User: The target is thioredoxin-dependent peroxiredoxin from Ceratobasidiaceae.

Target sequence: MSGPKGLVGQAAPAVTLASATGEQFELDPATAGRPTIIFFFPAAGTYGCTKEVCSFRDALSSNELYKTHNVQIVGISGDAVAKQKAFVDTQGLSYPMLCDTEGEARKKYQVGKGLLGLSEARVTFCVDKEGVVRNVFDSVLQFTAHEKAVTKWLATLPKPGPAAEPDAPAEPVEEPTPAA

Starting minibinder sequence: MKTLELKLNGKLKIKIISDNLFEVLLGFKEEMEAIIRKHPEHALVNIAEFIIDFAEDMELKDAKAEGNKLTIIFEDNGEIVEITLELLEPGEQ

Here is the predicted structure of the unmutated complex.
Amino acid sequence: MSGPKGLVGQAAPAVTLASATGEQFELDPATAGRPTIIFFFPAAGTYGCTKEVCSFRDALSSNELYKTHNVQIVGISGDAVAKQKAFVDTQGLSYPMLCDTEGEARKKYQVGKGLLGLSEARVTFCVDKEGVVRNVFDSVLQFTAHEKAVTKWLATLPKPGPAAEPDAPAEPVEEPTPAA
Amino acid sequence: MKTLELKLNGKLKIKIISDNLFEVLLGFKEEMEAIIRKHPEHALVNIAEFIIDFAEDMELKDAKAEGNKLTIIFEDNGEIVEITLELLEPGEQ
Repeated sequence: MSGPKGLVGQAAPAVTLASATGEQFELDPATAGRPTIIFFFPAAGTYGCTKEVCSFRDALSSNELYKTHNVQIVGISGDAVAKQKAFVDTQGLSYPMLCDTEGEARKKYQVGKGLLGLSEARVTFCVDKEGVVRNVFDSVLQFTAHEKAVTKWLATLPKPGPAAEPDAPAEPVEEPTPAA
Repeated sequence: MKTLELKLNGKLKIKIISDNLFEVLLGFKEEMEAIIRKHPEHALVNIAEFIIDFAEDMELKDAKAEGNKLTIIFEDNGEIVEITLELLEPGEQ
């Protein structure tokens, strides 16, 4: 199986790219320890991309499934840092937006063109907490469906146990006193 | 069924096979032209996405791309609605 859906069941590739801040960002889902949503989008600032990035922004702040699973979200396009930064600033985005100017991430994720070459692709990867690709949604024109596909996928995951709180003391294990 | 045409900024032509949708889209002509001015290099896809967002109550059945044309096919209450978007050649060509 070739193309983005051929990655289902495989480790999501690691990449390091400049983010909208100009700093290098290391995307390595295998070490994240939480679900990672990686969405490739056609071009910063366009109509559908604006709706898409806002839907993920809003989901991070208000969708309980994203909160419950502590989801990491990363957006990727071929835009240069300046254009990506303007997009991030204008839309008030709270998650990393990466600049795949040389196409390294699109190559590793096998993301090509959409609409038979009329557009860059819009593809979203749902990666589990072990770094394995579990779901791929690929549609240029259904730009609002990508966040809905992520929400649907998250609903299929087993609920995490109570988080191991870093500051929660380990309670001593006490067995009930046997009745004598 | 009539084929109705709307031109946007000399950049994009919309052909519609539906009287009702044409009148509604005509009401958004200035907004669509503003979208094109903001990102002229993405005019075709941006206007397609605007129409799809606008027509959220209709079922998207198909989308076909051929050269500089994108045809979008919706179903509305059992009727097929076809919209063709075509990039017009730049004046410099």

Expert: All structures and binding effects here come from computation, not measurement.

User: What is the expected affinity change for the binder mutant with I52->V and A65->G?

Expert: An increase. On helix 2, the smaller V52 still meets target L141. On strand 3, A65 rests against target L116 and L118, which G65 only grazes. Elsewhere, binder V45, L70 and I72 gain contact with target S119, L118 and L141, respectively. Trimming may let the surfaces settle together, though neither substitution can be credited alone. This mutant becomes the reference, the design to beat.

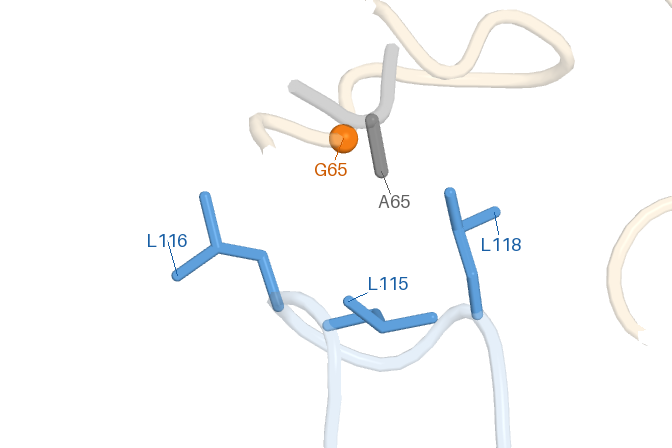
Binder A65->G near target L115, L116 and L118, with the old side chain gray, the new orange and target residues blue. Each close-up shows one of several predicted models, with close polar atoms joined by dashes; a bond that most other predictions lack is treated as absent in the text.

User: Give a verdict on L21->N with E49->D: tighter, looser, or same binding?

Expert: About the same, as predicted. Position 21, on helix 1, has no lasting target contact either way. On helix 2, the shorter D49 loses the hydrogen bond to target G48's backbone but keeps the salt bridge with target R122, which may matter more. The reference stays.

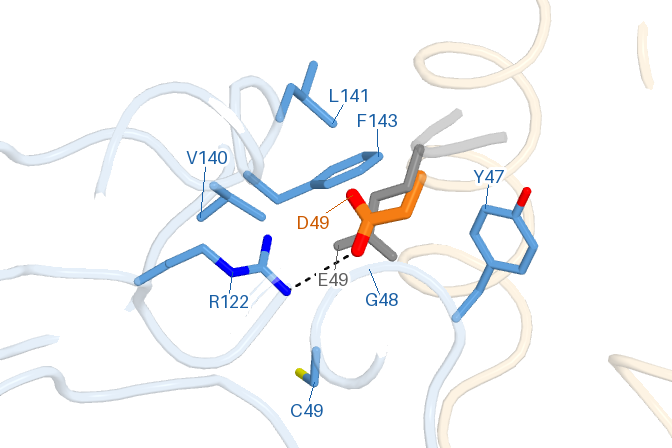
Binder E49->D near target G48, R122 and F143.

User: Is I72->F harmful or helpful to the complex with the target?

Expert: Very harmful, by prediction. I72, on strand 4, lies against target L141, and with phenylalanine the complex cannot be modelled reliably. The rigid ring may be too bulky here. The reference keeps isoleucine.

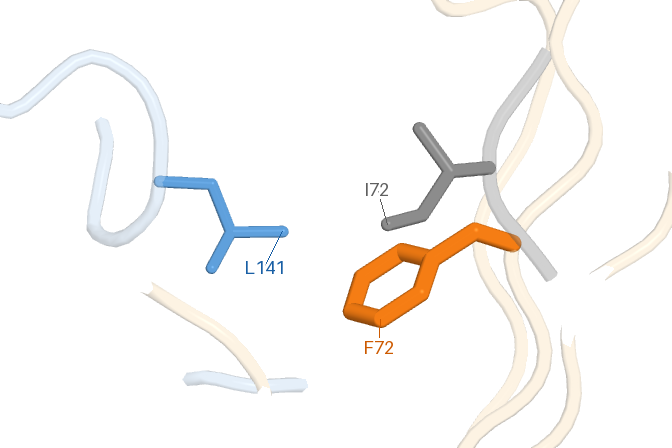
Binder I72->F beside target L141.

User: How is affinity expected to change with K38->T, H39->G and F50->L?

Expert: It falls. In the reference, K38 skims target G45, loop residue H39 hydrogen-bonds to that glycine's backbone and touches target T46, and F50 leans on target Y47. The mutant's placement is uncertain. Losing the histidine or the phenylalanine ring could hurt, but the effects cannot be separated. None is kept.

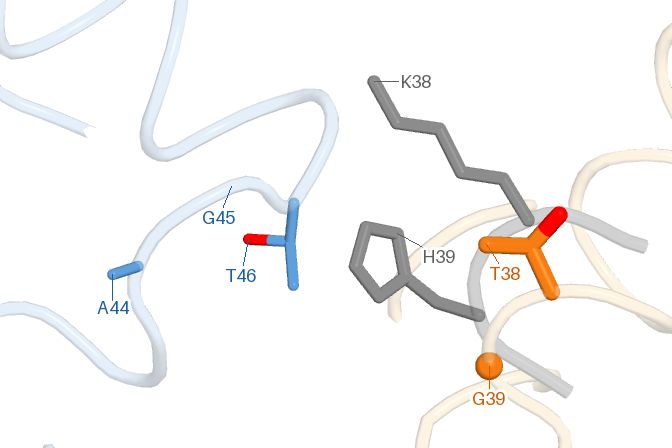
Binder H39->G and K38->T near target A44, G45 and T46.

User: Does L60->K give tighter, looser, or the same binding?

Expert: Much looser, the prediction says. L60, on strand 3, sits against target Q142, and the lysine mutant finds no dependable binding position. A charge may be costly where leucine offers a nonpolar surface. L60 stays.

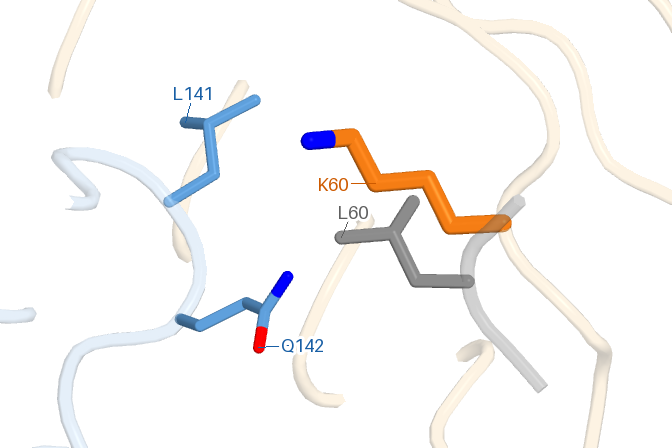
Binder L60->K near target L141 and Q142.

User: Does V45->L harm or help the complex?

Expert: It is predicted to help. On helix 2, V45 touches target S119, whereas the longer leucine reaches target P42, a natural nonpolar partner. Binder E49 also gains hydrogen bonds to target T46 and the backbone of target Y47, suggesting that the helix seats better against this loop. This is the new reference.

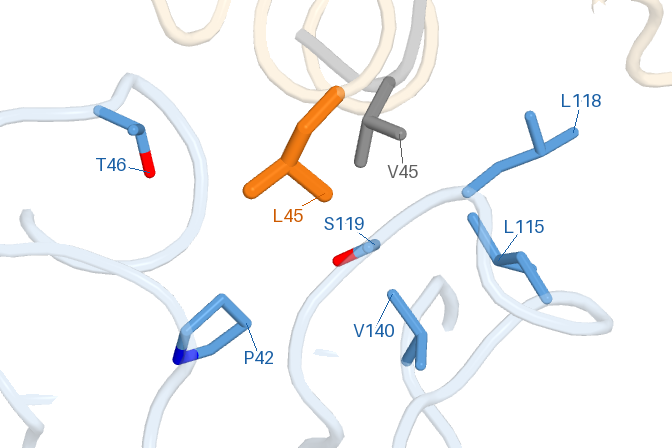
Binder V45->L near target P42, T46 and S119.

User: What is the expected affinity change for I72->L?

Expert: None to speak of. Leucine makes fainter contact with target L141 than isoleucine does, but has the same size and nonpolar character. That may be why it is tolerated where phenylalanine is not. The reference is unchanged.

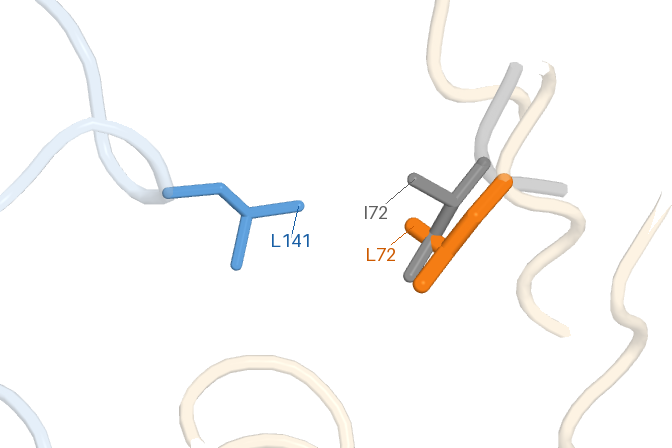
Binder I72->L beside target L141.

User: Your verdict on E49->M: tighter, looser, or the same?

Expert: Far looser in the prediction. Methionine still touches target G48 and F143, but loses glutamate's salt bridge with target R122 and its hydrogen bonds to target T46 and the Y47 and G48 backbone. Binder E41's salt bridge with target K83 also goes. Similar length apparently cannot replace a carboxylate, so E49 stays.

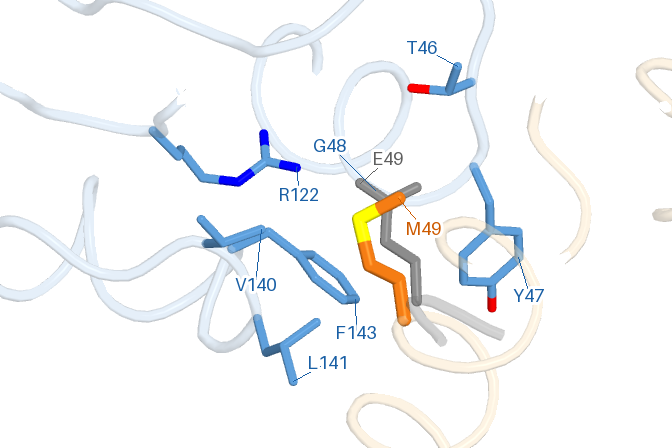
Binder E49->M near target T46, Y47, G48 and R122.

User: Are L45->M, N46->Q and E49->G together harmful or helpful?

Expert: Strongly harmful, as modelled. M45 leaves target P42 for S119 and V140, while Q46 keeps asparagine's hydrogen bond to the target Y47 backbone. G49 gives up all of glutamate's polar contacts, and binder E41 again parts from target K83. The missing carboxylate is a plausible cause, though this mutant does not isolate it. The reference stands.

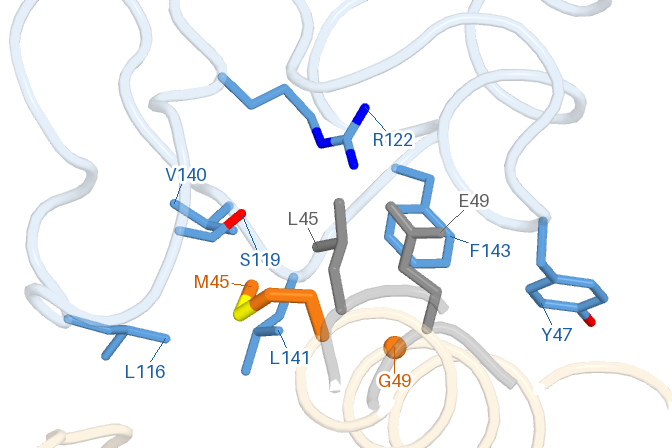
Binder E49->G and L45->M near target Y47, S119, R122 and V140.

User: What affinity change is expected for E49->G alone?

Expert: A large decrease, with no trustworthy model of the complex. Glycine has no side chain to pair with target R122, and it also tends to destabilize helices. This substitution could be enough to explain the previous result. It is dropped.

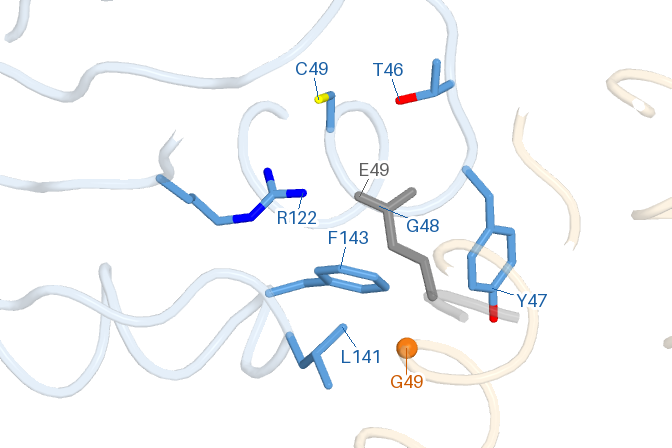
Binder E49->G near target T46, R122 and F143.

User: Tighter, looser, or the same with E49->A and N68->P?

Expert: Predicted binding is much looser. A49 retains only the contact with target F143, and loop position 68 loses its light touch on target L118. Alanine suits helices, so the lost polar contacts look a likelier cause than helix instability, although the proline may contribute. Neither is kept.

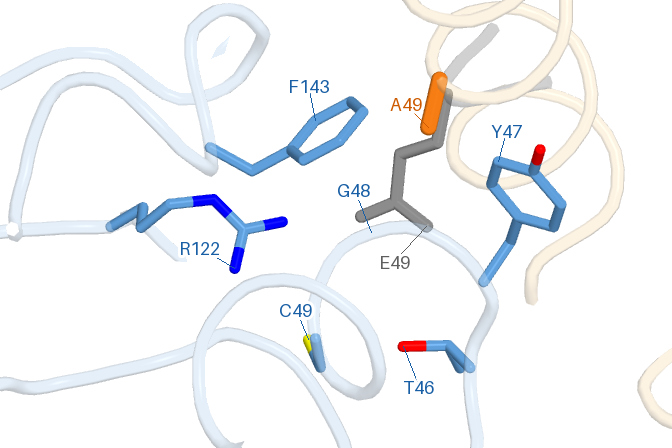
Binder E49->A near target T46, R122 and F143.

User: Is I35->L harmful or helpful to the complex?

Expert: Helpful, according to the prediction. On helix 1, I35 only brushes target Y47 in the reference, while leucine settles against it. Branching farther from the backbone probably brings the nonpolar tip closer to the tyrosine, and it also suits a helix. This mutant becomes the reference.

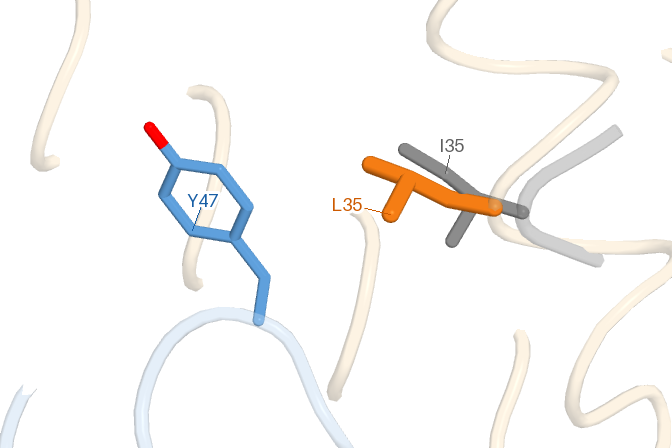
Binder I35->L beside target Y47.

User: What is the expected affinity change for E49->D on this reference?

Expert: Essentially none. Aspartate loses the hydrogen bonds to target T46, Y47 and G48, yet holds the salt bridge with target R122. Only the acidic replacement has been tolerated here, which points to charge as the main requirement. The reference keeps E49.

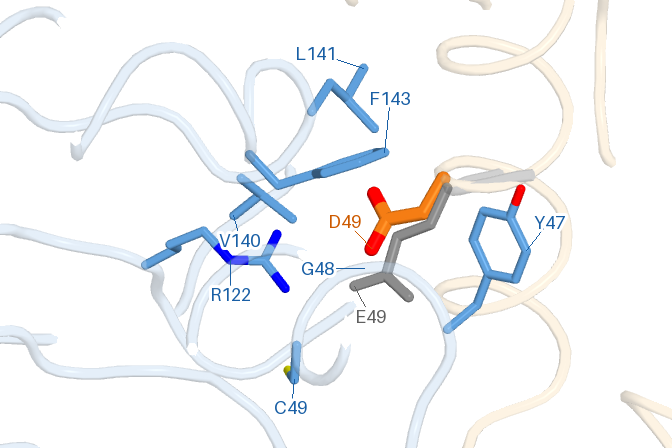
Binder E49->D near target G48, R122 and F143.

User: Give a verdict on I14->V, F54->I and E86->I: tighter, looser, or the same?

Expert: Tighter, by prediction. These positions, on strand 2, helix 2 and strand 5, make no sustained target contact before or after. Binder L44 gains contact with target L118, and binder L60 with target L141. A subtle adjustment of the fold is possible, but the contacts do not reveal the cause. All three enter the reference.

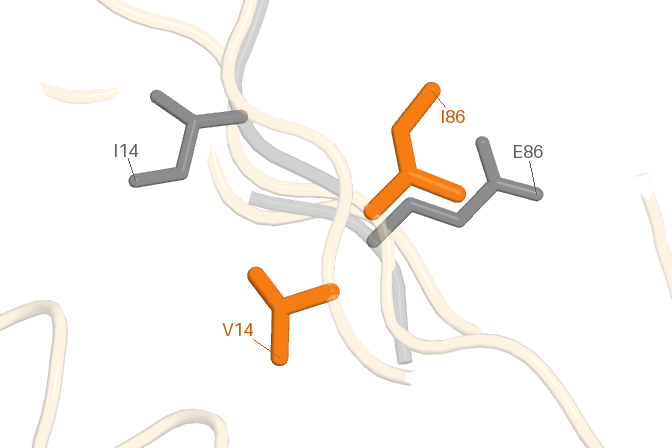
Binder I14->V and E86->I, with the old binder overlaid on the new pose and no target residue close enough to draw.

User: Do E41->Q and D53->Y harm or help the complex?

Expert: Neither; the prediction is roughly neutral. In the loop, Q41 gives up the salt bridge with target K83. On helix 2, Y53 loses aspartate's hydrogen bond to target Y47 and salt bridge with target K51, but still lies against both residues. The ring's broad surface may compensate. The reference stays.

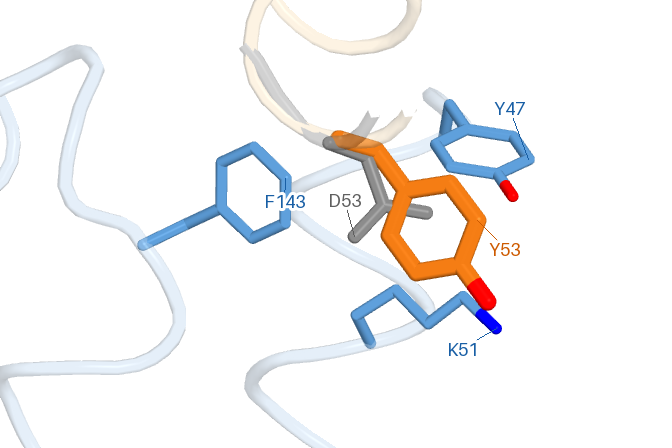
Binder D53->Y near target Y47, K51 and F143.

User: What affinity change is expected from E41->L, L45->N and L70->M?

Expert: A steep drop, and no binding arrangement is credible. In the reference, E41 pairs with target K83, L45 meets target P42, and L70, on strand 4, meets target L115. Since the previous mutant tolerates losing E41's charge, the polar asparagine at a nonpolar contact is a reasonable suspect, but it is not isolated. None is carried forward.

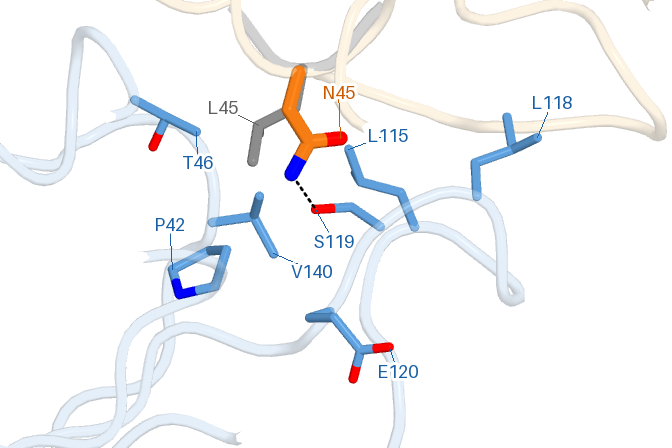
Binder L45->N near target P42, T46 and S119.

User: Is binding tighter, looser, or the same with D53->F?

Expert: It is computed to be about the same. Like tyrosine, phenylalanine rests against target Y47 and K51, giving up aspartate's polar bonds and its contact with target F143. This position seems to accept either an acid or an aromatic ring. The reference keeps D53.

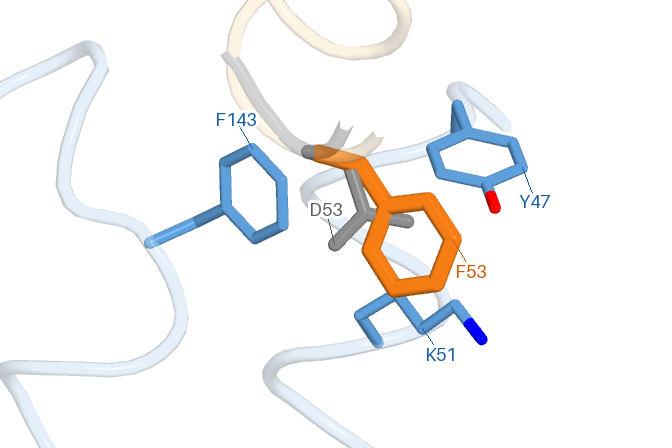
Binder D53->F near target Y47, K51 and F143.

User: Is N46->L harmful or helpful?

Expert: It is predicted to be very harmful. On helix 2, leucine touches target T46 and Y47 but cannot make asparagine's hydrogen bond to the Y47 backbone. Binder E49 also loses its hydrogen bond to target T46. A similarly sized nonpolar group probably leaves that backbone without a polar partner. N46 stays.

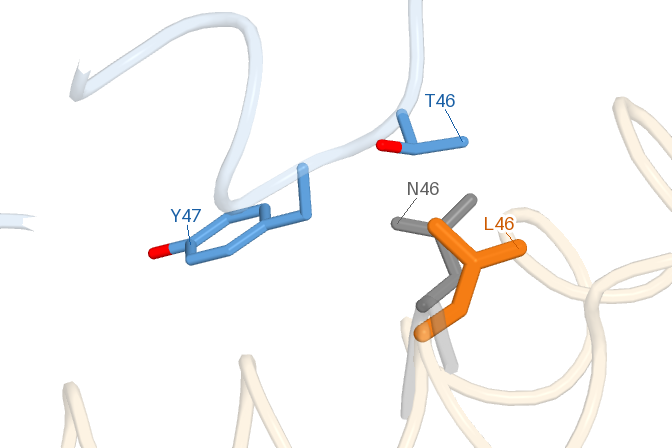
Binder N46->L beside target T46 and Y47.

User: Which design is best overall?

Expert: The current reference, carrying I14->V, I35->L, V45->L, I52->V, F54->I, A65->G and E86->I. It is predicted to bind far better than the start, with a confidently modelled interface.

Final sequence: MKTLELKLNGKLKVKIISDNLFEVLLGFKEEMEALIRKHPEHALLNIAEFIVDIAEDMELKDAKGEGNKLTIIFEDNGEIVEITLILLEPGEQ

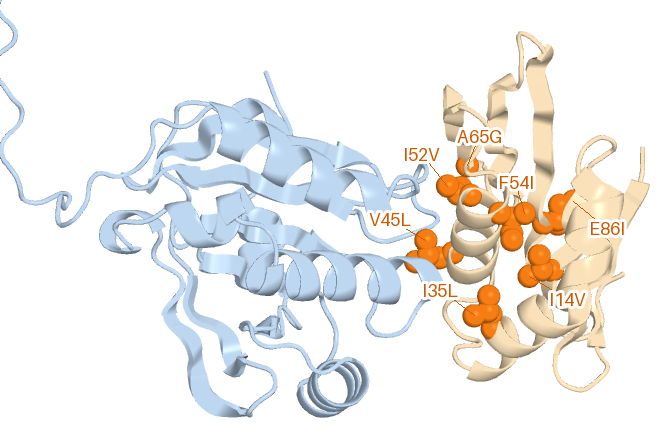
The final complex, with the target pale blue, the binder pale orange and side chains that differ from the start as orange spheres.

User: What does this target want from a binder?

Expert: The predictions favor a polar center on helix 2: an acid at binder position 49, glutamate or aspartate, facing target R122, and asparagine at 46 bonding to the target Y47 backbone.

Around it they favor fitted nonpolar side chains: leucine at 35 against target Y47, at 45 against target P42 and at 60 against target L141 and Q142, with isoleucine or leucine at 72 beside target L141. Binder H39, F50, V52, G65 and L70 belong to the best design, but are tested only in combinations. Position 53 accepts aspartate or an aromatic ring, and E41's charge appears dispensable.

The predictions argue against an uncharged residue at 49, leucine at 46, lysine at 60 and phenylalanine at 72.